Interviewer: Two sequences set the scene.
The target, uroporphyrinogen-III C-methyltransferase from Chitinibacteraceae, possibly just one domain of it: MNGISSGLAAAASLGMSLTHRQHCQGVTFVTAHAQDHTEPDWGTLAATGTTLVIYMGMSRIDSLTAALLRHLPTHTPAAIVQWASTPQERRLVSTLAKLAGTSRAPGFGSPGIILVGDAVAEAEVPPIETRIRA
The starting binder, a 92-residue minibinder: QNLSDRLLIIIQFDPVSDEEVEELIEAVLEVIEQYKDRPYLQVVRLKSKLGEKFLKKLAEKVRNDPKYSKIKEIRFIRNKKGRVVSAEYYSN

Backbone model:
Amino acid sequence: MNGISSGLAAAASLGMSLTHRQHCQGVTFVTAHAQDHTEPDWGTLAATGTTLVIYMGMSRIDSLTAALLRHLPTHTPAAIVQWASTPQERRLVSTLAKLAGTSRAPGFGSPGIILVGDAVAEAEVPPIETRIRA
Amino acid sequence: QNLSDRLLIIIQFDPVSDEEVEELIEAVLEVIEQYKDRPYLQVVRLKSKLGEKFLKKLAEKVRNDPKYSKIKEIRFIRNKKGRVVSAEYYSN
Repeated sequence: MNGISSGLAAAASLGMSLTHRQHCQGVTFVTAHAQDHTEPDWGTLAATGTTLVIYMGMSRIDSLTAALLRHLPTHTPAAIVQWASTPQERRLVSTLAKLAGTSRAPGFGSPGIILVGDAVAEAEVPPIETRIRA
Repeated sequence: QNLSDRLLIIIQFDPVSDEEVEELIEAVLEVIEQYKDRPYLQVVRLKSKLGEKFLKKLAEKVRNDPKYSKIKEIRFIRNKKGRVVSAEYYSN
């Protein structure tokens, strides 16, 4: 499962809705790595109040989280689901401020879906242990 | 908390294949089903012919399926060349 449907699979893996009436106004599907070199306007996207489902973001996780942190609280829930809907699937649930740093030791990378927003707080995750193998 | 009664769906990449068009349709329909009682949704920022194909196919599926009967109007937003680049959905 590649492409756009992996964002839906990522939310399902976390046991969360992409949209939650009390936490968000909807959903944004956005790629961090557009072919035309344009970077998303993270401030405008942050202001929408939607759950951000970010494709192709792992190689740019430091810059995109820094950009989002200019507009969202440090404690904003955030997650990575790598290899969604495959036997190699791994999950990391964290906050926007800690996501990039926490992802390094376990070796999270591509292909990964990054989810950002208050709806991510509803994620039902068994403890994600630091023993997750790459 | 969001206090708006509208559903907002934002897509900021153009599909690059017919497969991605179908995947995007399925993703948006799943979101609409979670929020089918909201009066409005918006799909924005598509610039290609495949993006236009997605917008038109999504509108057709919504118009033709009774489970979306609460959506009463779909407005296409076009650029200067006439290509559909966004759509707005209204319910009540």
Where do they meet?

Designer: The centre is an exposed target strand, Gly26 to Thr31. The binder's first strand, residues 7 to 12, lies beside it, and the two backbones hydrogen-bond. The binder's first helix covers a second patch, target Ile4 and Leu8, while binder Phe13, in the loop after the strand, reaches Ile4, Phe29, Val30, Thr31 and Tyr55. The structures and the binding effects alike come from computation; nobody has measured them.

Interviewer: The first round makes two changes, Q12D and V16S. What do the old residues do?

Designer: Gln12, at the end of the strand, shares a backbone hydrogen bond with target Phe29 and packs on Val30. Val16, in the following loop, has no steady contact. With both changes in, predicted binding is stronger, so this becomes the running best. Asp12 keeps the backbone bond and also reaches target Leu45, while Ser16 lightly touches Gln35. Binder Tyr35 loses some contacts with Thr19 and Arg21. The contacts don't settle which change helps, or why.

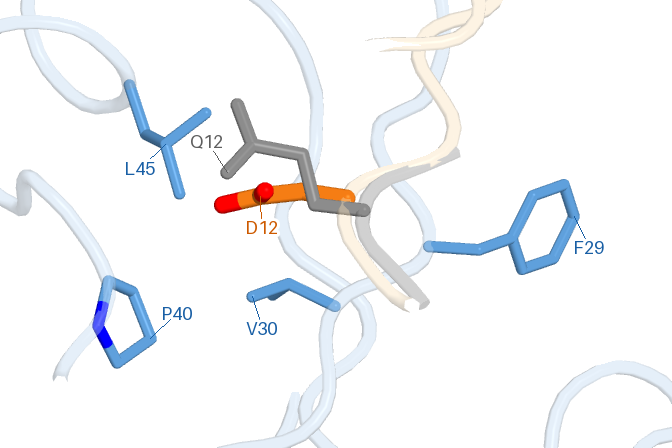
Close-up of Q12D, with the old side chain gray, the new one orange and target residues Phe29, Val30, Pro40 and Leu45 blue. Here and below, any dashes link polar atoms that lie close in one sampled model; the text follows the consensus of the predictions, so the two can differ.

Interviewer: Next come L8Q in the strand and E20D in the first helix. What is at stake?

Designer: Leu8 pairs through its backbone with target Gln25 and Val27, and its side chain packs on Thr50. Glu20 rests against Ile4. The modelled interaction is about as strong as before, so the running best stays put. Gln8 keeps the backbone pairing but loses Thr50, and the shorter Asp20 only grazes Ile4. Tyr35 picks up a hydrogen bond to target Ser17, which may offset some of that loss.

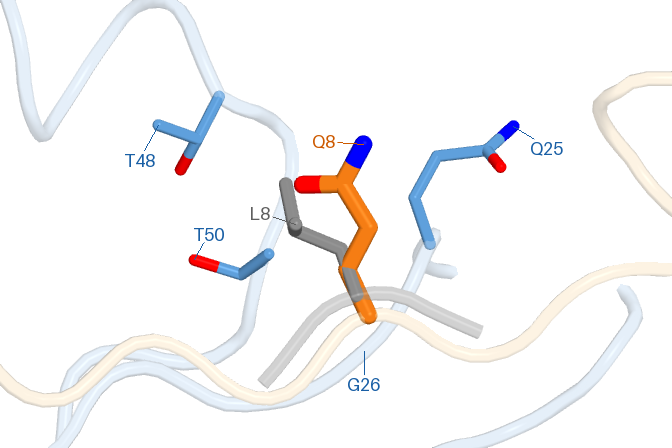
Close-up of L8Q beside target residues Gln25, Gly26, Thr48 and Thr50.

Interviewer: Then a single change at the start of the strand, L7F. What does the leucine touch?

Designer: Leu7 packs on target Thr19. Putting phenylalanine there is predicted to strengthen binding by a large margin, and the new design becomes the running best. Phe7 now lies against Gln25, Gly26 and Val27, and binder Ile11 gains packing on Phe29. A likely reason is size: the larger, nonpolar ring can cover more of the target strand than leucine does.

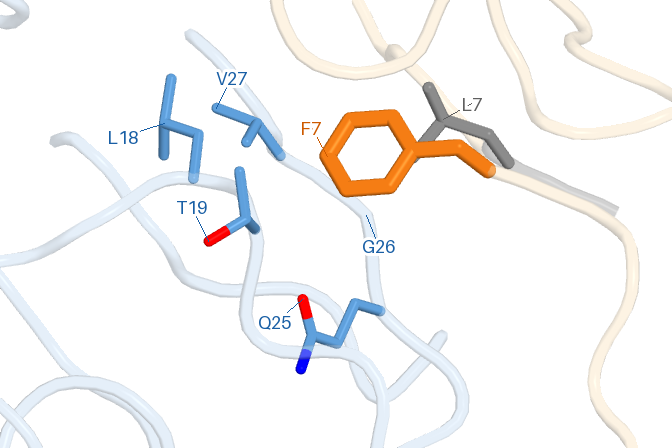
Close-up of L7F beside target residues Leu18, Thr19, Gln25, Gly26 and Val27.

Interviewer: Now L46R, on its own, in a loop far along the binder chain.

Designer: Leu46 makes only light contact with target Leu45. Even so, the arginine version is expected to be a much weaker binder, and it is not kept. Arg46 lightly touches Thr38 and Pro40 instead, and neighbouring Lys47 loses its hydrogen bond to Thr38. Perhaps a charged side chain is a poor replacement for a nonpolar one next to a leucine.

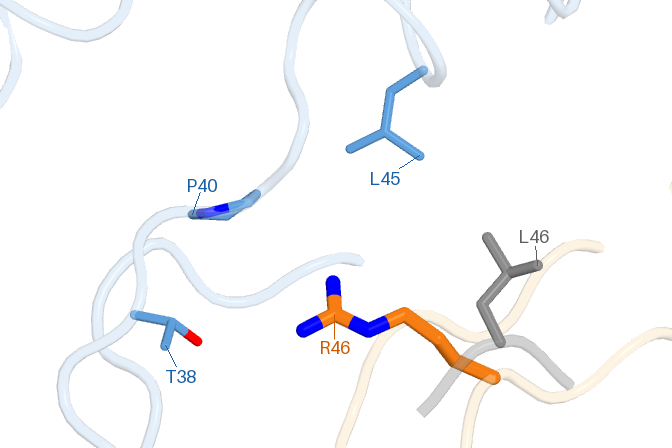
Close-up of L46R beside target residues Thr38, Pro40 and Leu45.

Interviewer: The next round changes three residues: I10Q and I11F in the strand, and E30F in the helix.

Designer: Ile10 pairs through its backbone with target Val27 and Phe29, and its side chain packs on Thr28 and Thr48. Ile11 packs on Phe29, and Glu30 on Leu8. Together the three changes weaken predicted binding severely, so the running best is unchanged. Gln10 keeps the backbone pairing and gains a hydrogen bond to Thr28, but loses Thr48. Phe11 and Phe30 still pack where their predecessors did. One plausible cost is a polar side chain at 10 in place of a nonpolar one, though no single change is isolated.

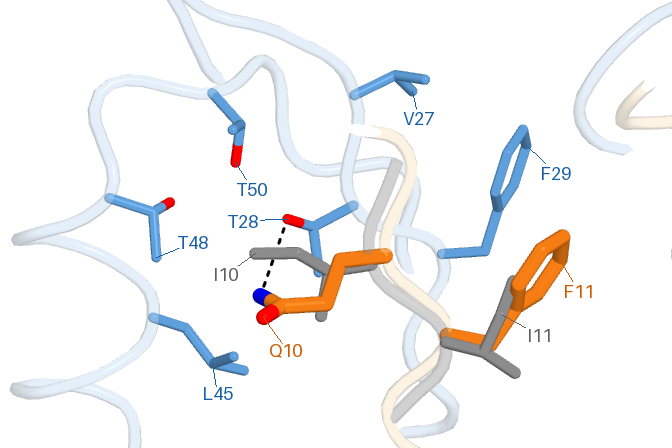
Close-up of I10Q and I11F beside target residues Val27, Thr28, Phe29, Leu45, Thr48 and Thr50.

Interviewer: Position 12 returns with D12S, joined by A27V in the helix.

Designer: Asp12 has its backbone bond to Phe29 and packs on Val30 and Leu45; Ala27 sits on target Leu8. The pair is expected to be a weaker binder than the running best, which stands. Ser12 keeps the backbone bond but lets go of Leu45. Val27 spreads over Ile4, Ser5, Leu8 and Phe29, so the helix side actually gains contact. Elsewhere Ile9 loses Phe29 and Lys47 loses Thr38. The added packing evidently doesn't pay for the rest, and the two changes can't be separated.

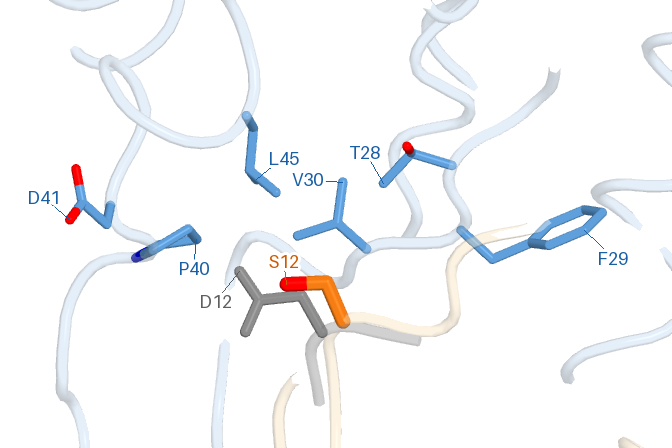
Close-up of D12S beside target residues Thr28, Phe29, Val30, Pro40, Asp41 and Leu45.

Interviewer: What about L24K in the helix with K47Q in the loop?

Designer: Leu24 packs on target Ile4, and Lys47 hydrogen-bonds to Thr38. With both replaced, the modelled interaction gets far weaker, and the running best holds. Neither new side chain settles into a position the model is sure of, so there are no new contacts to describe. For Lys24, a fair inference is that a charged group suits nonpolar Ile4 badly; how much Gln47 adds is unknown.

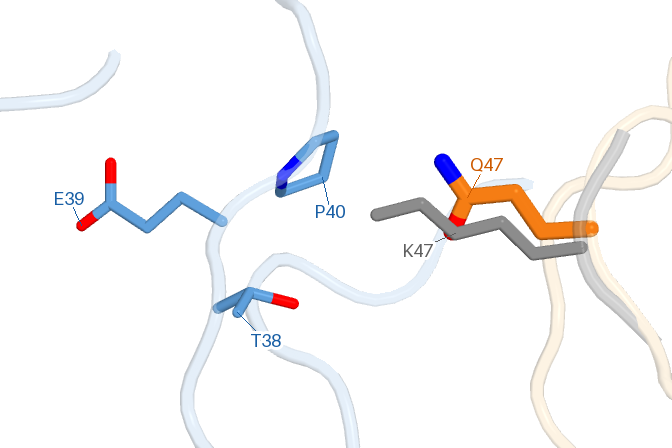
Close-up of K47Q beside target residues Thr38, Glu39 and Pro40.

Interviewer: Then N2H near the chain start, and E30R on the helix.

Designer: Asn2 has no steady contact with the target, while Glu30 packs on Leu8. Predicted binding is weaker with the two changes, and they are dropped. His2 still finds nothing to hold, and Arg30 packs on Leu8 much as Glu30 did. The one recorded loss is the hydrogen bond from Lys47 to Thr38, some way off. The local contacts therefore don't explain the result.

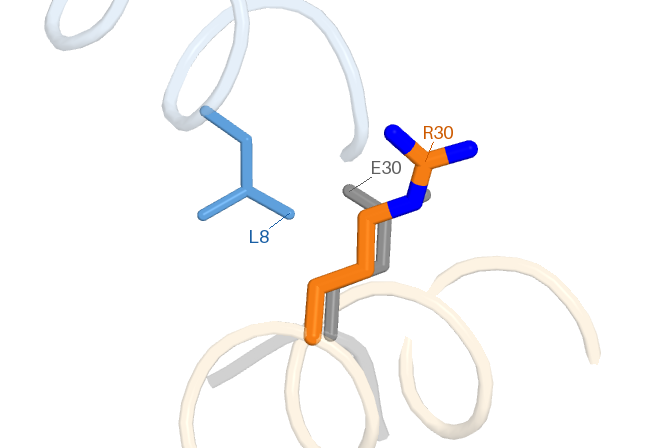
Close-up of E30R beside target residue Leu8.

Interviewer: Three changes next: D12S again, F13D beside it, and L46K.

Designer: Asp12 is as described before. Phe13 packs on target Ile4, Phe29, Val30 and Thr31, and Leu46 grazes Leu45. This trio is predicted to weaken binding greatly, so it goes no further. Ser12 loses its backbone bond and makes only faint contacts, Asp13 merely brushes Thr31 and Tyr55, and Lys46 has no steady contact. Swapping a large aromatic ring for a small charged group probably costs much of the packing here, although three changes share the blame.

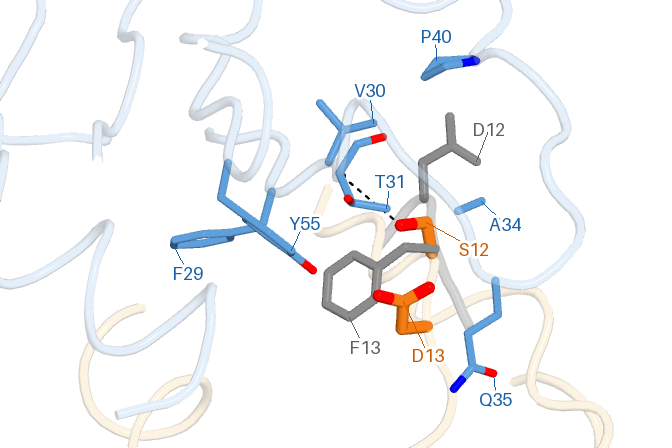
Close-up of D12S and F13D beside target residues Phe29, Val30, Thr31, Ala34, Gln35, Pro40 and Tyr55.

Interviewer: Another trio: L8I, F13W and S16Q. Position 13 stays aromatic this time.

Designer: It does, and Trp13 is larger than the Phe13 that packs on Ile4, Phe29, Val30 and Thr31. Leu8 packs on Thr50, and Ser16 lightly touches Gln35. Yet the design is expected to be a far weaker binder, and the running best remains. The whole binder shifts on the target. Trp13 holds only Thr31 and Tyr55, Ile8 moves to Gln25, and Gln16 packs on Gln35. The bulkier ring may not fit the old pocket, but the other two changes could contribute to the shift.

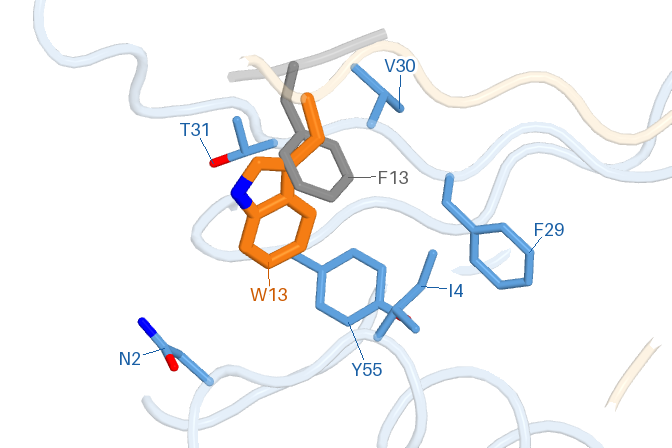
Close-up of F13W beside target residues Asn2, Ile4, Phe29, Val30, Thr31 and Tyr55.

Interviewer: Now D12H, alone. What does it replace?

Designer: The same Asp12, bonded through its backbone to Phe29 and packed on Val30 and Leu45. Histidine there makes predicted binding much weaker, and the aspartate is retained. Oddly, His12 keeps all of those contacts and adds Pro40. Only the distant hydrogen bond from Lys47 to Thr38 disappears. Contacts alone don't account for so large a drop.

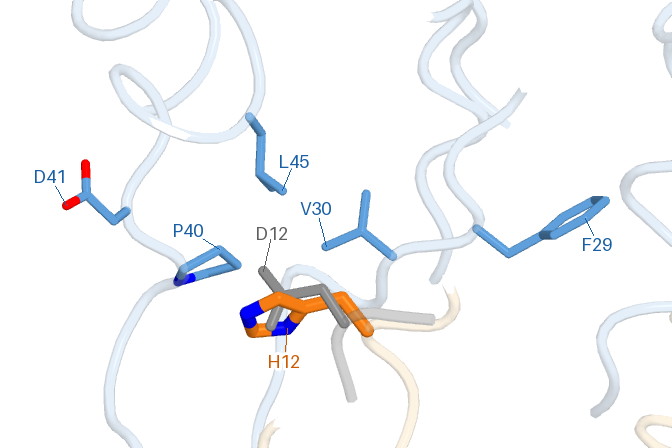
Close-up of D12H beside target residues Phe29, Val30, Pro40, Asp41 and Leu45.

Interviewer: R6F is also a lone change, one residue before Phe7.

Designer: Arg6 barely reaches target Gln25. With phenylalanine there, the modelled interaction gets weaker, and the change is left out. Phe6 reaches Gln25 no better than arginine does. A nonpolar ring that finds so little to pack against probably gains nothing from its size, which contrasts with position 7, where the ring lies against the target strand.

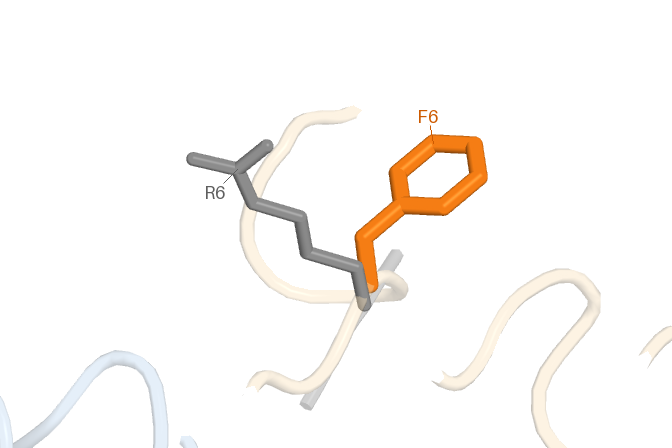
Close-up of R6F, where no target residue is close enough to be drawn.

Interviewer: Two acids are resized next: D12E is longer, E23D shorter.

Designer: Asp12 has its usual contacts. Glu23, in the helix, packs on target Asn2 and Ile4 and hydrogen-bonds to Ser5. The pair is predicted to weaken binding, so the running best carries on. Glu12 preserves everything Asp12 touches, but Asp23 is left with a light touch on Ser5, and Ile11 loses Phe29. The shorter acid at 23 probably reaches less of the target, though the contribution of Glu12 remains open.

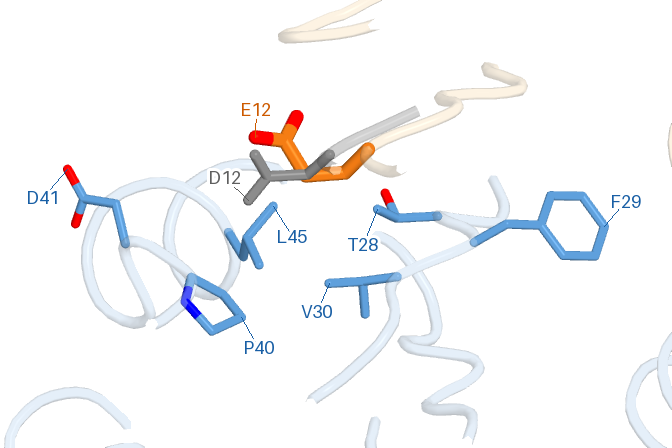
Close-up of D12E beside target residues Thr28, Phe29, Val30, Pro40, Asp41 and Leu45.

Interviewer: I9F and D12V make both strand positions nonpolar. What is there now?

Designer: Ile9 packs on target Phe29, and Asp12 holds its backbone bond to that same residue. Predicted binding is far weaker with both changes, which are set aside. Phe9 only skims Gln25, Gly26 and Val27, Val12 loses the backbone bond, and Phe13 lets go of Phe29. The larger ring at 9 may not fit where isoleucine does, but the two effects are tangled.

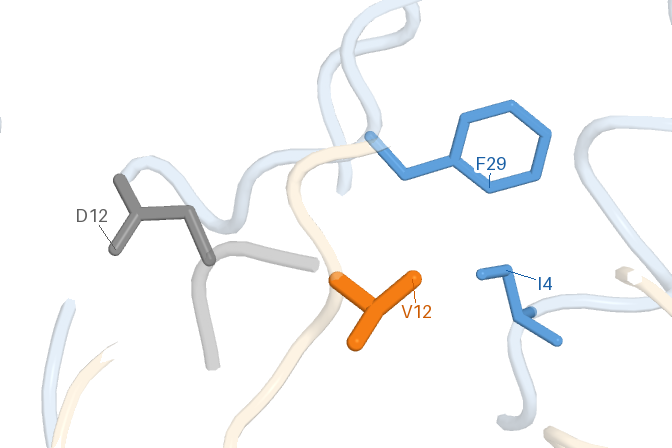
Close-up of D12V beside target residues Ile4 and Phe29, with the old binder laid onto the new pose.

Interviewer: The next pair removes polar groups: E23L in the helix and Y35F in the loop after it.

Designer: Glu23 has its packing on Asn2 and Ile4 and its hydrogen bond to Ser5; Tyr35 only grazes Thr19. The result is expected to be a weaker binder, and the running best keeps both old residues. Leu23 packs on Ser5 alone, while Phe35 moves onto Arg21. Phe7 gains Cys24, but Ile11 loses Phe29. Leucine can't replace the side-chain hydrogen bond of Glu23, which may be part of the cost.

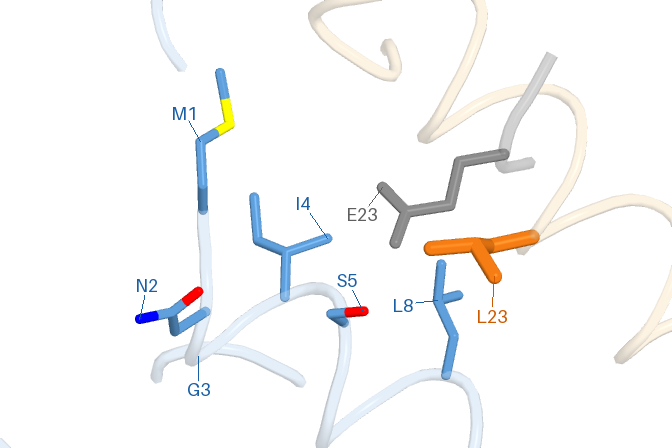
Close-up of E23L beside target residues Met1, Asn2, Gly3, Ile4, Ser5 and Leu8.

Interviewer: Position 23 again, as E23I, together with L8M and E19R.

Designer: Leu8 pairs with Gln25 and Val27 and packs on Thr50, Glu19 has no steady contact, and Glu23 is as before. As a set, the three changes make the modelled interaction much weaker, so none is adopted. Met8 keeps the pairing but loses Thr50, Arg19 still touches nothing steadily, and Ile23 retains only Ile4. Here too the hydrogen bond to Ser5 is gone, a likely but unproven contributor.

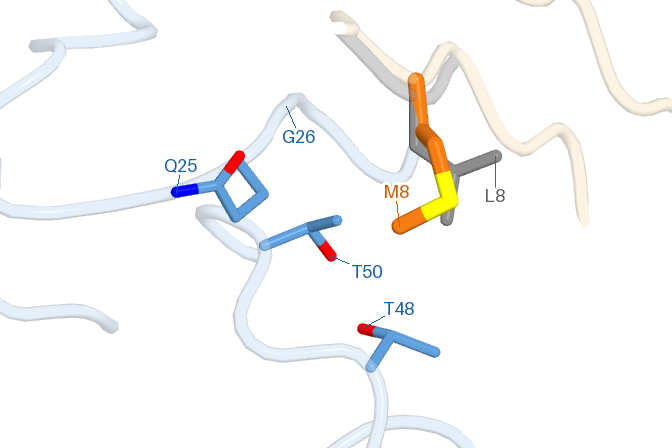
Close-up of L8M beside target residues Gln25, Gly26, Thr48 and Thr50.

Interviewer: Now F13G and D14I, neighbours in the loop, with Q34N at the helix end.

Designer: Phe13 packs on Ile4, Phe29, Val30 and Thr31. Asp14 sits near target Asp36, a like charge, and Gln34 brushes Ser17 and Thr19. With all three changes, binding is predicted to be stronger, and this is the new running best. Gly13 gives up nearly all the packing, but Ile14 takes over Ile4, Phe29 and Thr31 and adds Tyr55. Asp12 gains a backbone bond with Thr31, and Ser16 a hydrogen bond to Gln35. Asn34 barely touches Thr19. A nonpolar side chain at 14 probably suits this patch better than an acid near another acid, though the trio is untested in parts.

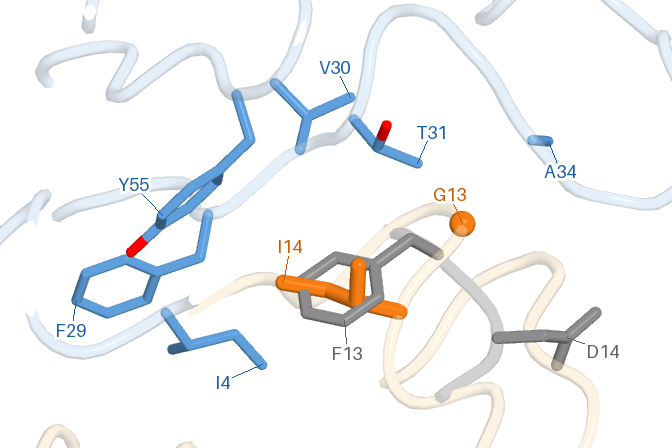
Close-up of F13G and D14I beside target residues Ile4, Phe29, Val30, Thr31, Ala34 and Tyr55.

Interviewer: And D12N with V28A?

Designer: Asp12 now has backbone bonds with Phe29 and Thr31 and packs on Val30; Val28, in the helix, grazes Phe29. Predicted binding is essentially level, so the running best is kept. Asn12 retains those contacts and regains Leu45, while Ala28 touches nothing steadily and Ile9 loses Val27. Asparagine is close to aspartate in size and still polar, which may be why it is tolerated, unless one change masks the other.

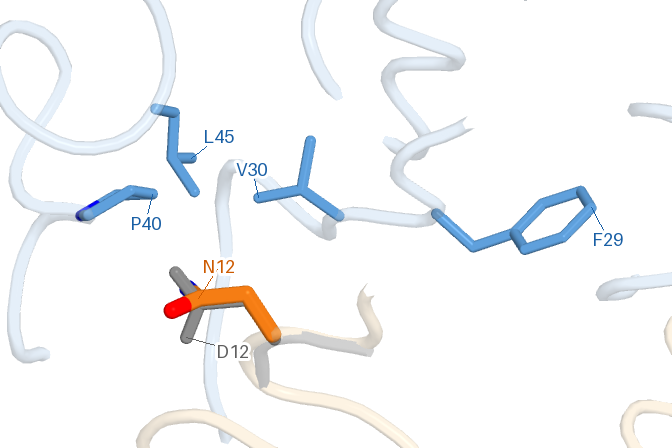
Close-up of D12N beside target residues Phe29, Val30, Pro40 and Leu45.

Interviewer: So which design finishes on top?

Designer: The one carrying L7F, Q12D, F13G, D14I, V16S and Q34N. It is predicted to bind far more strongly than the start. Whether it binds in reality is unknown.
The best design: QNLSDRFLIIIDGIPSSDEEVEELIEAVLEVIENYKDRPYLQVVRLKSKLGEKFLKKLAEKVRNDPKYSKIKEIRFIRNKKGRVVSAEYYSN

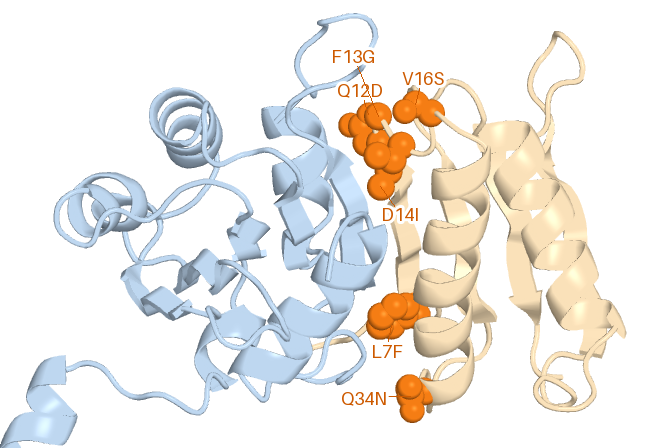
The whole final complex, target pale blue and binder pale orange, with the side chains that differ from the start as orange spheres.

Interviewer: What, then, does this target want from a binder?

Designer: The predictions favor a strand that pairs with target residues 25 to 31 and shows them nonpolar side chains. Phenylalanine at 7 is the clearest gain, since it is tried alone. Isoleucine at 9, 10 and 11 is worth keeping, though its replacements are only tested in company. Position 8 is less clear: glutamine holds level, while isoleucine and methionine appear only in weaker combinations.

At 12, aspartate does best and asparagine may match it; histidine, tried alone, is strongly disfavored. In the loop, the patch formed by Ile4, Phe29 and Tyr55 seems to want a nonpolar side chain. Phenylalanine at 13 can supply it, or isoleucine at 14 with glycine at 13.

On the helix, leucine at 24 faces Ile4, and glutamate at 23 combines packing with a hydrogen bond; every design that replaces either is predicted to be weaker. What to avoid is charge against the nonpolar patches, including arginine at 46, and a bulky ring with nothing to pack on, as at 6. Extra contacts by themselves are no guarantee: D12H and A27V both come with more of them, in designs predicted to bind less well.